The target was a sulfotransferase family protein from Pseudomonadota.

Target sequence: MRAFTSLAGHILGSHPQINGYYEMHLSYENASALGRQLDMYRASDALKPDSRYLFDKLLHNDFVLQPARLGLADSKILIALAEPERTIQSMVHLFAQKPDPDLYASPVEAARYYVERVQALAGFSQAAPQRYFYFDAGLWQRAPAQLLSRLADWLELDSPLSERYETFSHTGKAGKGDSSPRIHGGRIDTGRVDYSHINIPGDALRAAQAAYRICRTRLIADATDSITL

Starting minibinder sequence: SIAEFYRENGGLRPVYFGAAGFYFSPPPFPGLKDLSDEKKIEYKKAKKEFEEKYAEMAKENEEDYNLLFLDFLDEMEEKLN

The two are predicted to dock like this:
Amino acid sequence: MRAFTSLAGHILGSHPQINGYYEMHLSYENASALGRQLDMYRASDALKPDSRYLFDKLLHNDFVLQPARLGLADSKILIALAEPERTIQSMVHLFAQKPDPDLYASPVEAARYYVERVQALAGFSQAAPQRYFYFDAGLWQRAPAQLLSRLADWLELDSPLSERYETFSHTGKAGKGDSSPRIHGGRIDTGRVDYSHINIPGDALRAAQAAYRICRTRLIADATDSITL
Amino acid sequence: SIAEFYRENGGLRPVYFGAAGFYFSPPPFPGLKDLSDEKKIEYKKAKKEFEEKYAEMAKENEEDYNLLFLDFLDEMEEKLN
Repeated sequence: MRAFTSLAGHILGSHPQINGYYEMHLSYENASALGRQLDMYRASDALKPDSRYLFDKLLHNDFVLQPARLGLADSKILIALAEPERTIQSMVHLFAQKPDPDLYASPVEAARYYVERVQALAGFSQAAPQRYFYFDAGLWQRAPAQLLSRLADWLELDSPLSERYETFSHTGKAGKGDSSPRIHGGRIDTGRVDYSHINIPGDALRAAQAAYRICRTRLIADATDSITL
Repeated sequence: SIAEFYRENGGLRPVYFGAAGFYFSPPPFPGLKDLSDEKKIEYKKAKKEFEEKYAEMAKENEEDYNLLFLDFLDEMEEKLN
């Protein structure tokens, strides 16, 4: 599992008021989706006592949220963008390891996927203005304590979010070795694989960078609140 | 309304996290979005079993773990579609 999306889910989902830490692979296009969300979660997981939130990650365009069709006034929506170059390189690196070439082993195709994704997310500026919190994904690395403080406030949590999570704390066991190298005191990029050797063609990189800048600007402008690098 | 639904079901509110490039999850296999809820639950259970089986490898050799996970995704696509 990729570290940052798993980290974000585990940090949020380790909080006693939040249920869920994983992708449910649902789209939220009408009111029946809300029942499906709860039913699917409860099929394999238990709700925490006195908890406040049911969480889902929507990381791909195959799974959509349509706030206008759902009346999402009481929901909390978090939106994050990561800068394109390292994101595209990490995707290419992953898929290049397969014995058979994968579409996403191509830097051009990985960049196209990135552009389509950020453009889809930017649609929230029109679909749900003043209904989401925006943050730069790089804050998980650069200023995790500040990010977690702002998220806890925005989610109205009764206690802080922790920079560390323990997979075993959910089972009642203390994990002394659960200090993941991925979280070095709240920073997870130290000592990670260097992707700088993966070259993205200049036109593809420039297109992704332009999409990122445009989409990020739109998302920040219409957010309820934001925290940026 | 979403608020009414979740209030009737124990006082829960939805929290949705949308991200782009946030340490990419691998793109989903084609057809995952169209699976029945029962098959999505089957996938989720199989994924939990995979994660438990290879938990030590995930800590010690993330690259080999990621390759096995991609193979797992291909297997799930074949099995569940």

All structures and binding effects described here were computed, not measured.

## Variant 1: position 6

The edit Y to F at position 6, in the binder's first helix, reduced predicted binding. The tyrosine had rested against target L34 and L54 and hydrogen-bonded to Q37, whereas phenylalanine kept only L34. The missing hydroxyl was a likely cause, and the starting design remained the parent sequence.

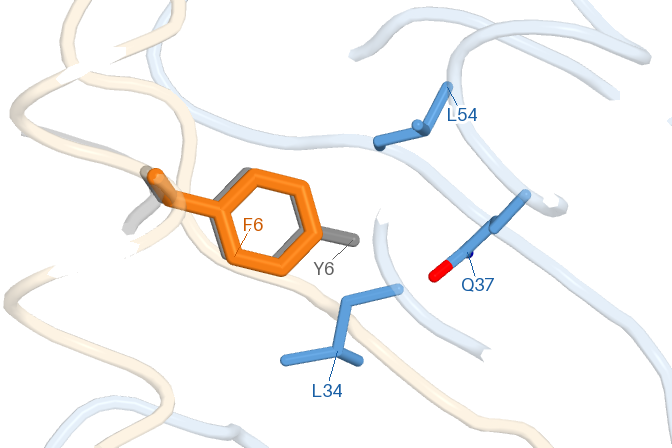
Y to F at position 6, with the old side chain gray, the new one orange, and target L34, Q37 and L54 blue. The close-ups each come from a single predicted structure, whose polar contacts are dashed; the text follows the consensus of the predictions, so the two can differ.

## Variant 2: position 23

Predicted binding was improved by Y to P at position 23, a loop edit that was carried forward. Tyrosine had only grazed target F4, T5 and I188, and proline lay just as lightly against M1, A3 and S90. These contacts explained little, but proline restricts backbone rotation and may have steadied the loop.

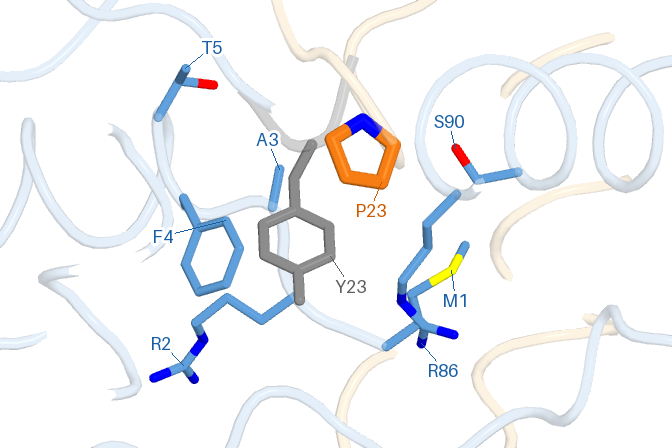
Y to P at position 23, near target M1, A3, F4, T5 and S90.

## Variant 3: position 6

Repeated in the new parent sequence, Y to F at position 6 left predicted binding essentially unchanged and was not kept. In this model Y6 had already lost its bond to target Q37, and neither ring made a steady contact. The hydroxyl apparently mattered only when it had a partner.

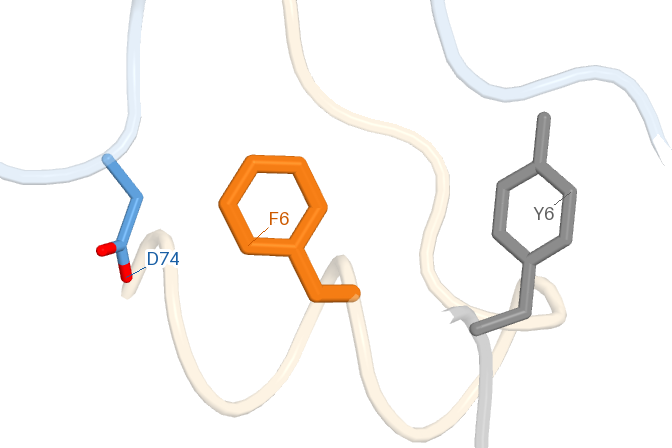
Y to F at position 6 beside target D74, with the old binder laid onto the new pose.

## Variant 4: positions 5, 17 and 74

Together, F to L at position 5, F to P at position 17 and D to I at position 74 were strongly disfavored by the calculation. No reliable complex emerged. Binder F17, in the strand, had contacted target F55, L78 and F135 while its backbone paired with D56 and L58. Proline lacks an amide hydrogen and could have broken that pairing. However, binder D74 also gave up its salt bridge to target K98, so no single edit could be blamed.

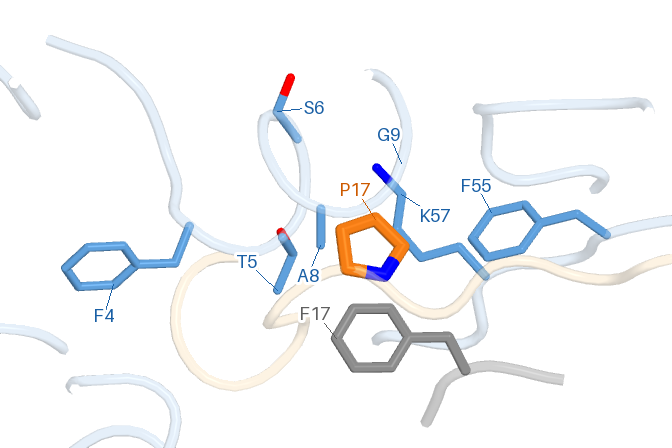
F to P at position 17, laid onto the earlier pose near target T5, A8, F55 and K57.

## Variant 5: positions 12, 16 and 27

Predicted binding was greatly reduced by L to Q at position 12, Y to S at position 16 and P to I at position 27. The binder could not be placed with confidence. Its loop residues L12 and P27 had touched target patches around Y53 and F95, respectively, and its strand residue Y16 had lain against target Y28, L58 and L65. Lost nonpolar packing was a plausible cause.

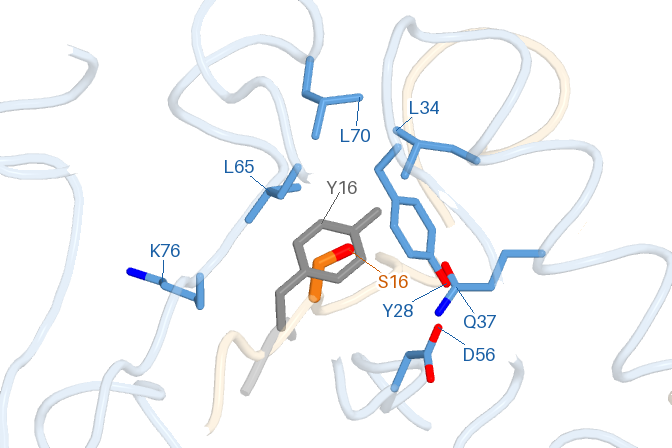
Y to S at position 16, among target Y28, Q37, D56 and L65.

## Variant 6: positions 16, 41 and 43

A variant combining Y to V at position 16, I to V at position 41 and Y to W at position 43 was far inferior by the score. Its pose was uncertain. In the binder's second helix, I41 had met target M40 and A43, and binder Y43 had met target H25. The valines may have left gaps, or tryptophan may have crowded its site. The parent sequence still carried only the P23 edit.

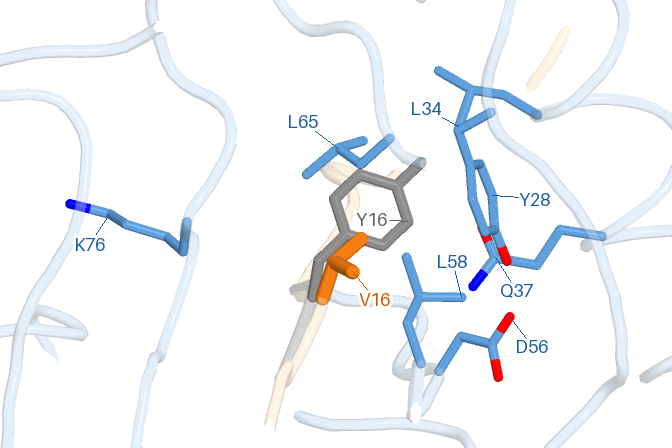
Y to V at position 16, with target Y28, Q37, L58 and L65.

## Variant 7: position 59

The calculation favored K to E at position 59, in the second helix, and the edit joined the parent sequence. Lysine had brushed target R182, while glutamate had no steady partner. Relief of like-charge repulsion was possible, though the contacts did not establish it.

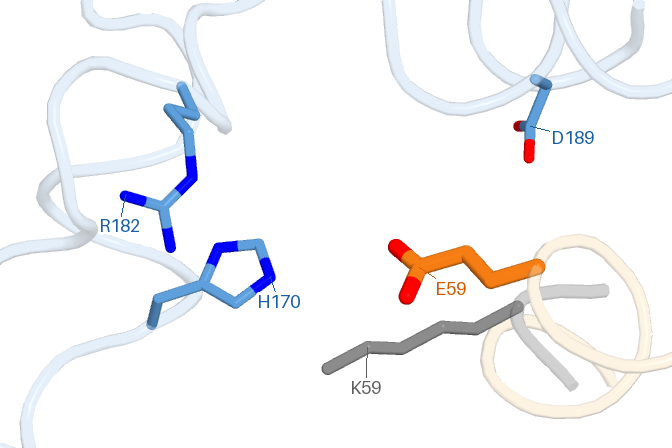
K to E at position 59, near target H170, R182 and D189.

## Variant 8: position 66

With N to F at position 66, in the third helix, predicted binding was reduced, so asparagine stayed. The ring added target F95 to the existing L94 contact, but binder P26 lost target L94 and binder S25 lost target L59. The extra bulk may have displaced this neighboring loop.

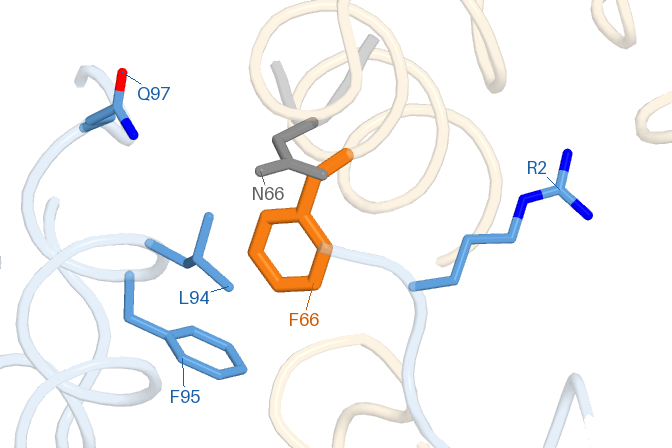
N to F at position 66, beside target L94, F95 and Q97.

## Variant 9: positions 25, 44 and 73

The combination of S to P at position 25, K to I at position 44 and L to Q at position 73 was superior by the score and became the parent sequence. In the loop, proline traded serine's hydrogen bonds to target E23 and H60 for packing against H60, while keeping L59. In the second helix, isoleucine gave up bonds to target M40 and S44, kept Y22 and gained M24. Position 73 made no steady contact either way. A better nonpolar fit may have helped, but no edit was tested alone.

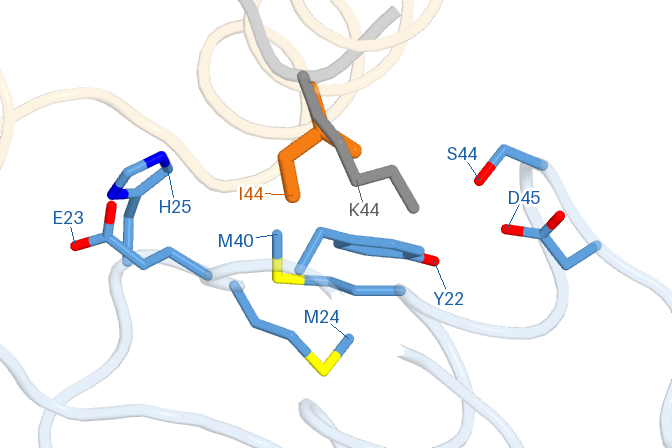
K to I at position 44, among target Y22, M24, M40 and S44.

## Variant 10: position 17

Predicted binding was about the same after F to L at position 17, which was not adopted. Leucine lost target T5, A8 and A80 but preserved the backbone pairing and contacts with F55, K57, L78 and F135. An aromatic ring therefore seemed dispensable here.

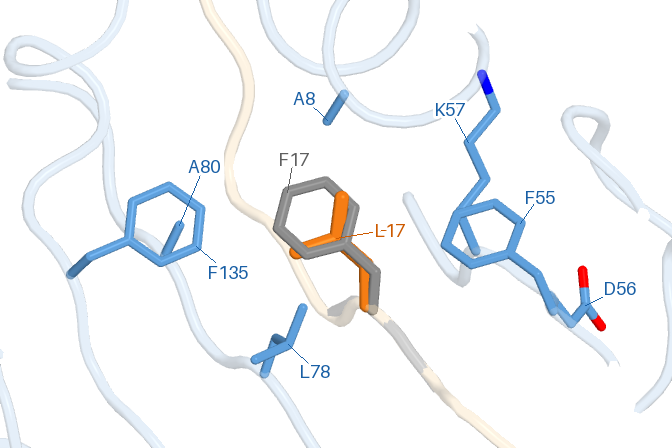
F to L at position 17, with target F55, K57, L78 and F135.

## Variant 11: position 16

The edit Y to I at position 16 was disfavored by the calculation and dropped. Isoleucine maintained the backbone bonds and still met target Y28, L58 and L65, but lost the Q37 hydrogen bond and contacts with D56, S75 and I77. This partly polar site appeared to suit tyrosine's reach and hydroxyl, consistent with the earlier serine and valine variants.

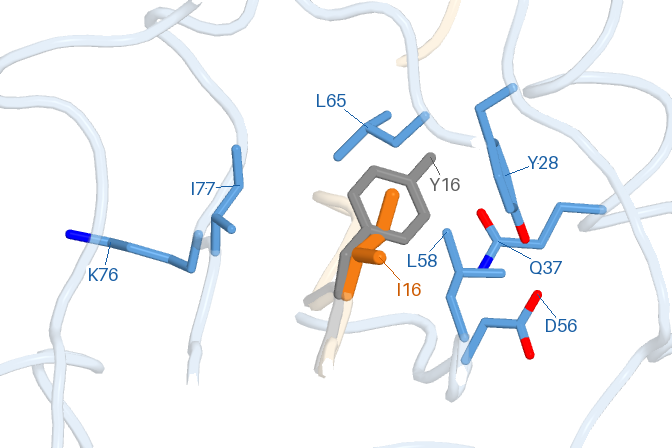
Y to I at position 16, among target Y28, Q37, D56 and I77.

## Variant 12: positions 13, 52 and 62

Taken together, R to L at position 13, E to T at position 52 and E to R at position 62 were neutral by the score, and none was kept. Leucine lost the salt bridge to target E156 but retained strand pairing with R52 and L54. Threonine lost the bond to target H170, and the new arginine sat near the like charge of target R2. These polar interactions may have counted for little, or their changes were offset.

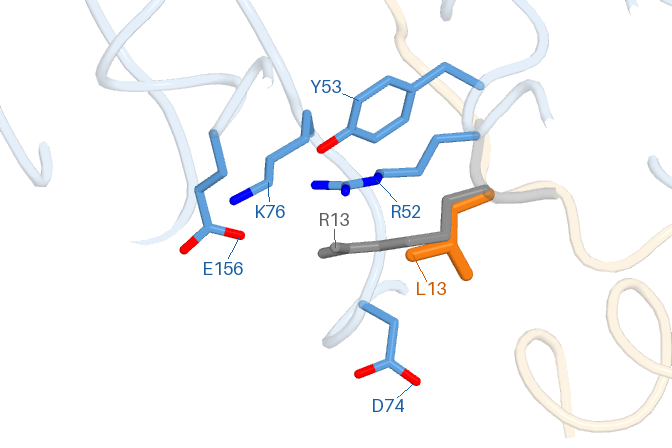
R to L at position 13, near target R52, Y53, D74 and E156.

## Variant 13: positions 2, 22 and 70

The edits I to V at position 2, F to V at position 22 and L to I at position 70 reduced predicted binding and were discarded. Binder V2 no longer reached target G71 or L72. Binder V22, in the loop, kept its backbone bond to target F4 but lost packing with M1, F4, S90 and Y195. Position 70 kept its partners. The smaller side chains were likely contributors, although their effects were not separated.

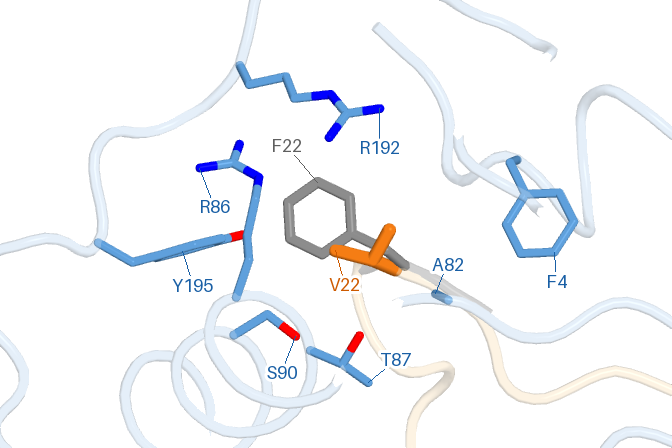
F to V at position 22, with target F4, R86, S90 and Y195.

## Variant 14: positions 18, 63 and 67

The calculation showed no clear preference for G to E at position 18, E to D at position 63 and L to Q at position 67, so the parent sequence stood. Binder E18 preserved strand pairing and added a salt bridge to target R117 and packing against L58, L121 and F124. Aspartate still bonded to target H93, and glutamine exchanged packing on target L94 for a bond to its backbone. The cost of burying a charge may have cancelled the gains.

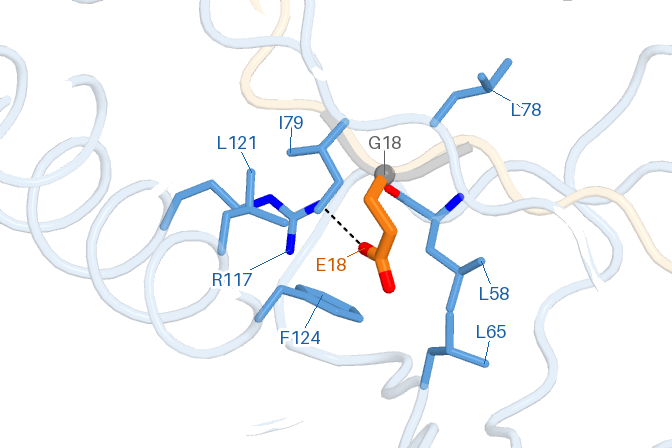
G to E at position 18, among target L58, R117, L121 and F124.

## Variant 15: position 12

L to M at position 12 left predicted binding effectively unchanged, and leucine was retained. Both side chains lay against target L47, R52 and Y53, suggesting that this loop site accepted either similarly sized nonpolar residue.

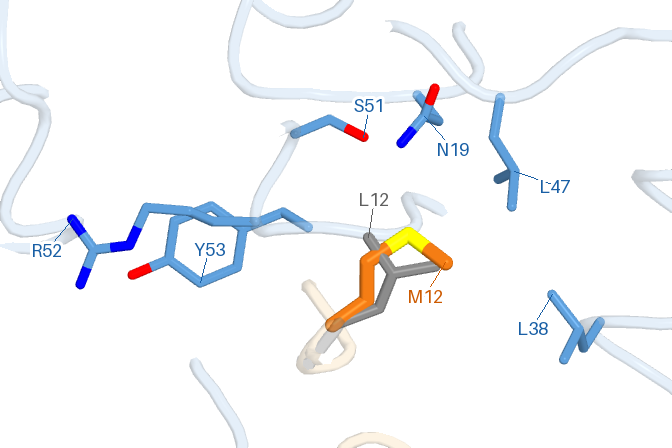
L to M at position 12, beside target L47, R52 and Y53.

## Variant 16: position 52

The variant with E to F at position 52, in the second helix, was comparable by the score and was not adopted. Glutamate had touched target F168, S169 and H170 and hydrogen-bonded to H170, whereas phenylalanine met only S169. The lost contacts evidently contributed little.

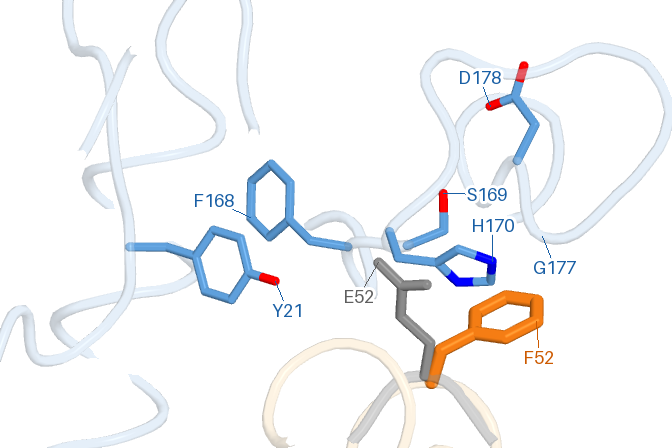
E to F at position 52, near target F168, S169 and H170.

## The resulting design

Variant 9 was the best overall, with a confidently modelled interface and predicted binding far improved over the start. It carried P23, P25, I44, E59 and Q73.

Final sequence: SIAEFYRENGGLRPVYFGAAGFPFPPPPFPGLKDLSDEKKIEYIKAKKEFEEKYAEMAEENEEDYNLLFLDFQDEMEEKLN

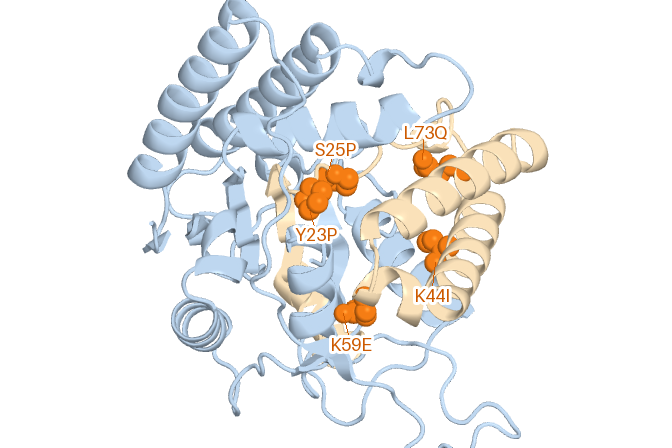
The final complex, with the target pale blue, the binder pale orange and the side chains that differ from the start as orange spheres.

The predictions favored a binder whose strand, positions 13 to 20, paired with target R52 to L58 on one side and K76 to A82 on the other. On the binder, they preferred tyrosine at position 16, a sizeable nonpolar residue such as F or L at 17, and tyrosine at 6 when it could reach target Q37. Proline suited position 23, and glutamate suited 59, where it formed a salt bridge to target R2 in the final model. Support for binder I2, F22, P25 and I44 came only from combined edits, while positions 12 and 52 tolerated the replacements tried.

The calculations argued against smaller side chains at position 16 and a bulky ring at 66. Less directly, they also disfavored proline within the strand and trimming the nonpolar side chains at positions 2 and 22.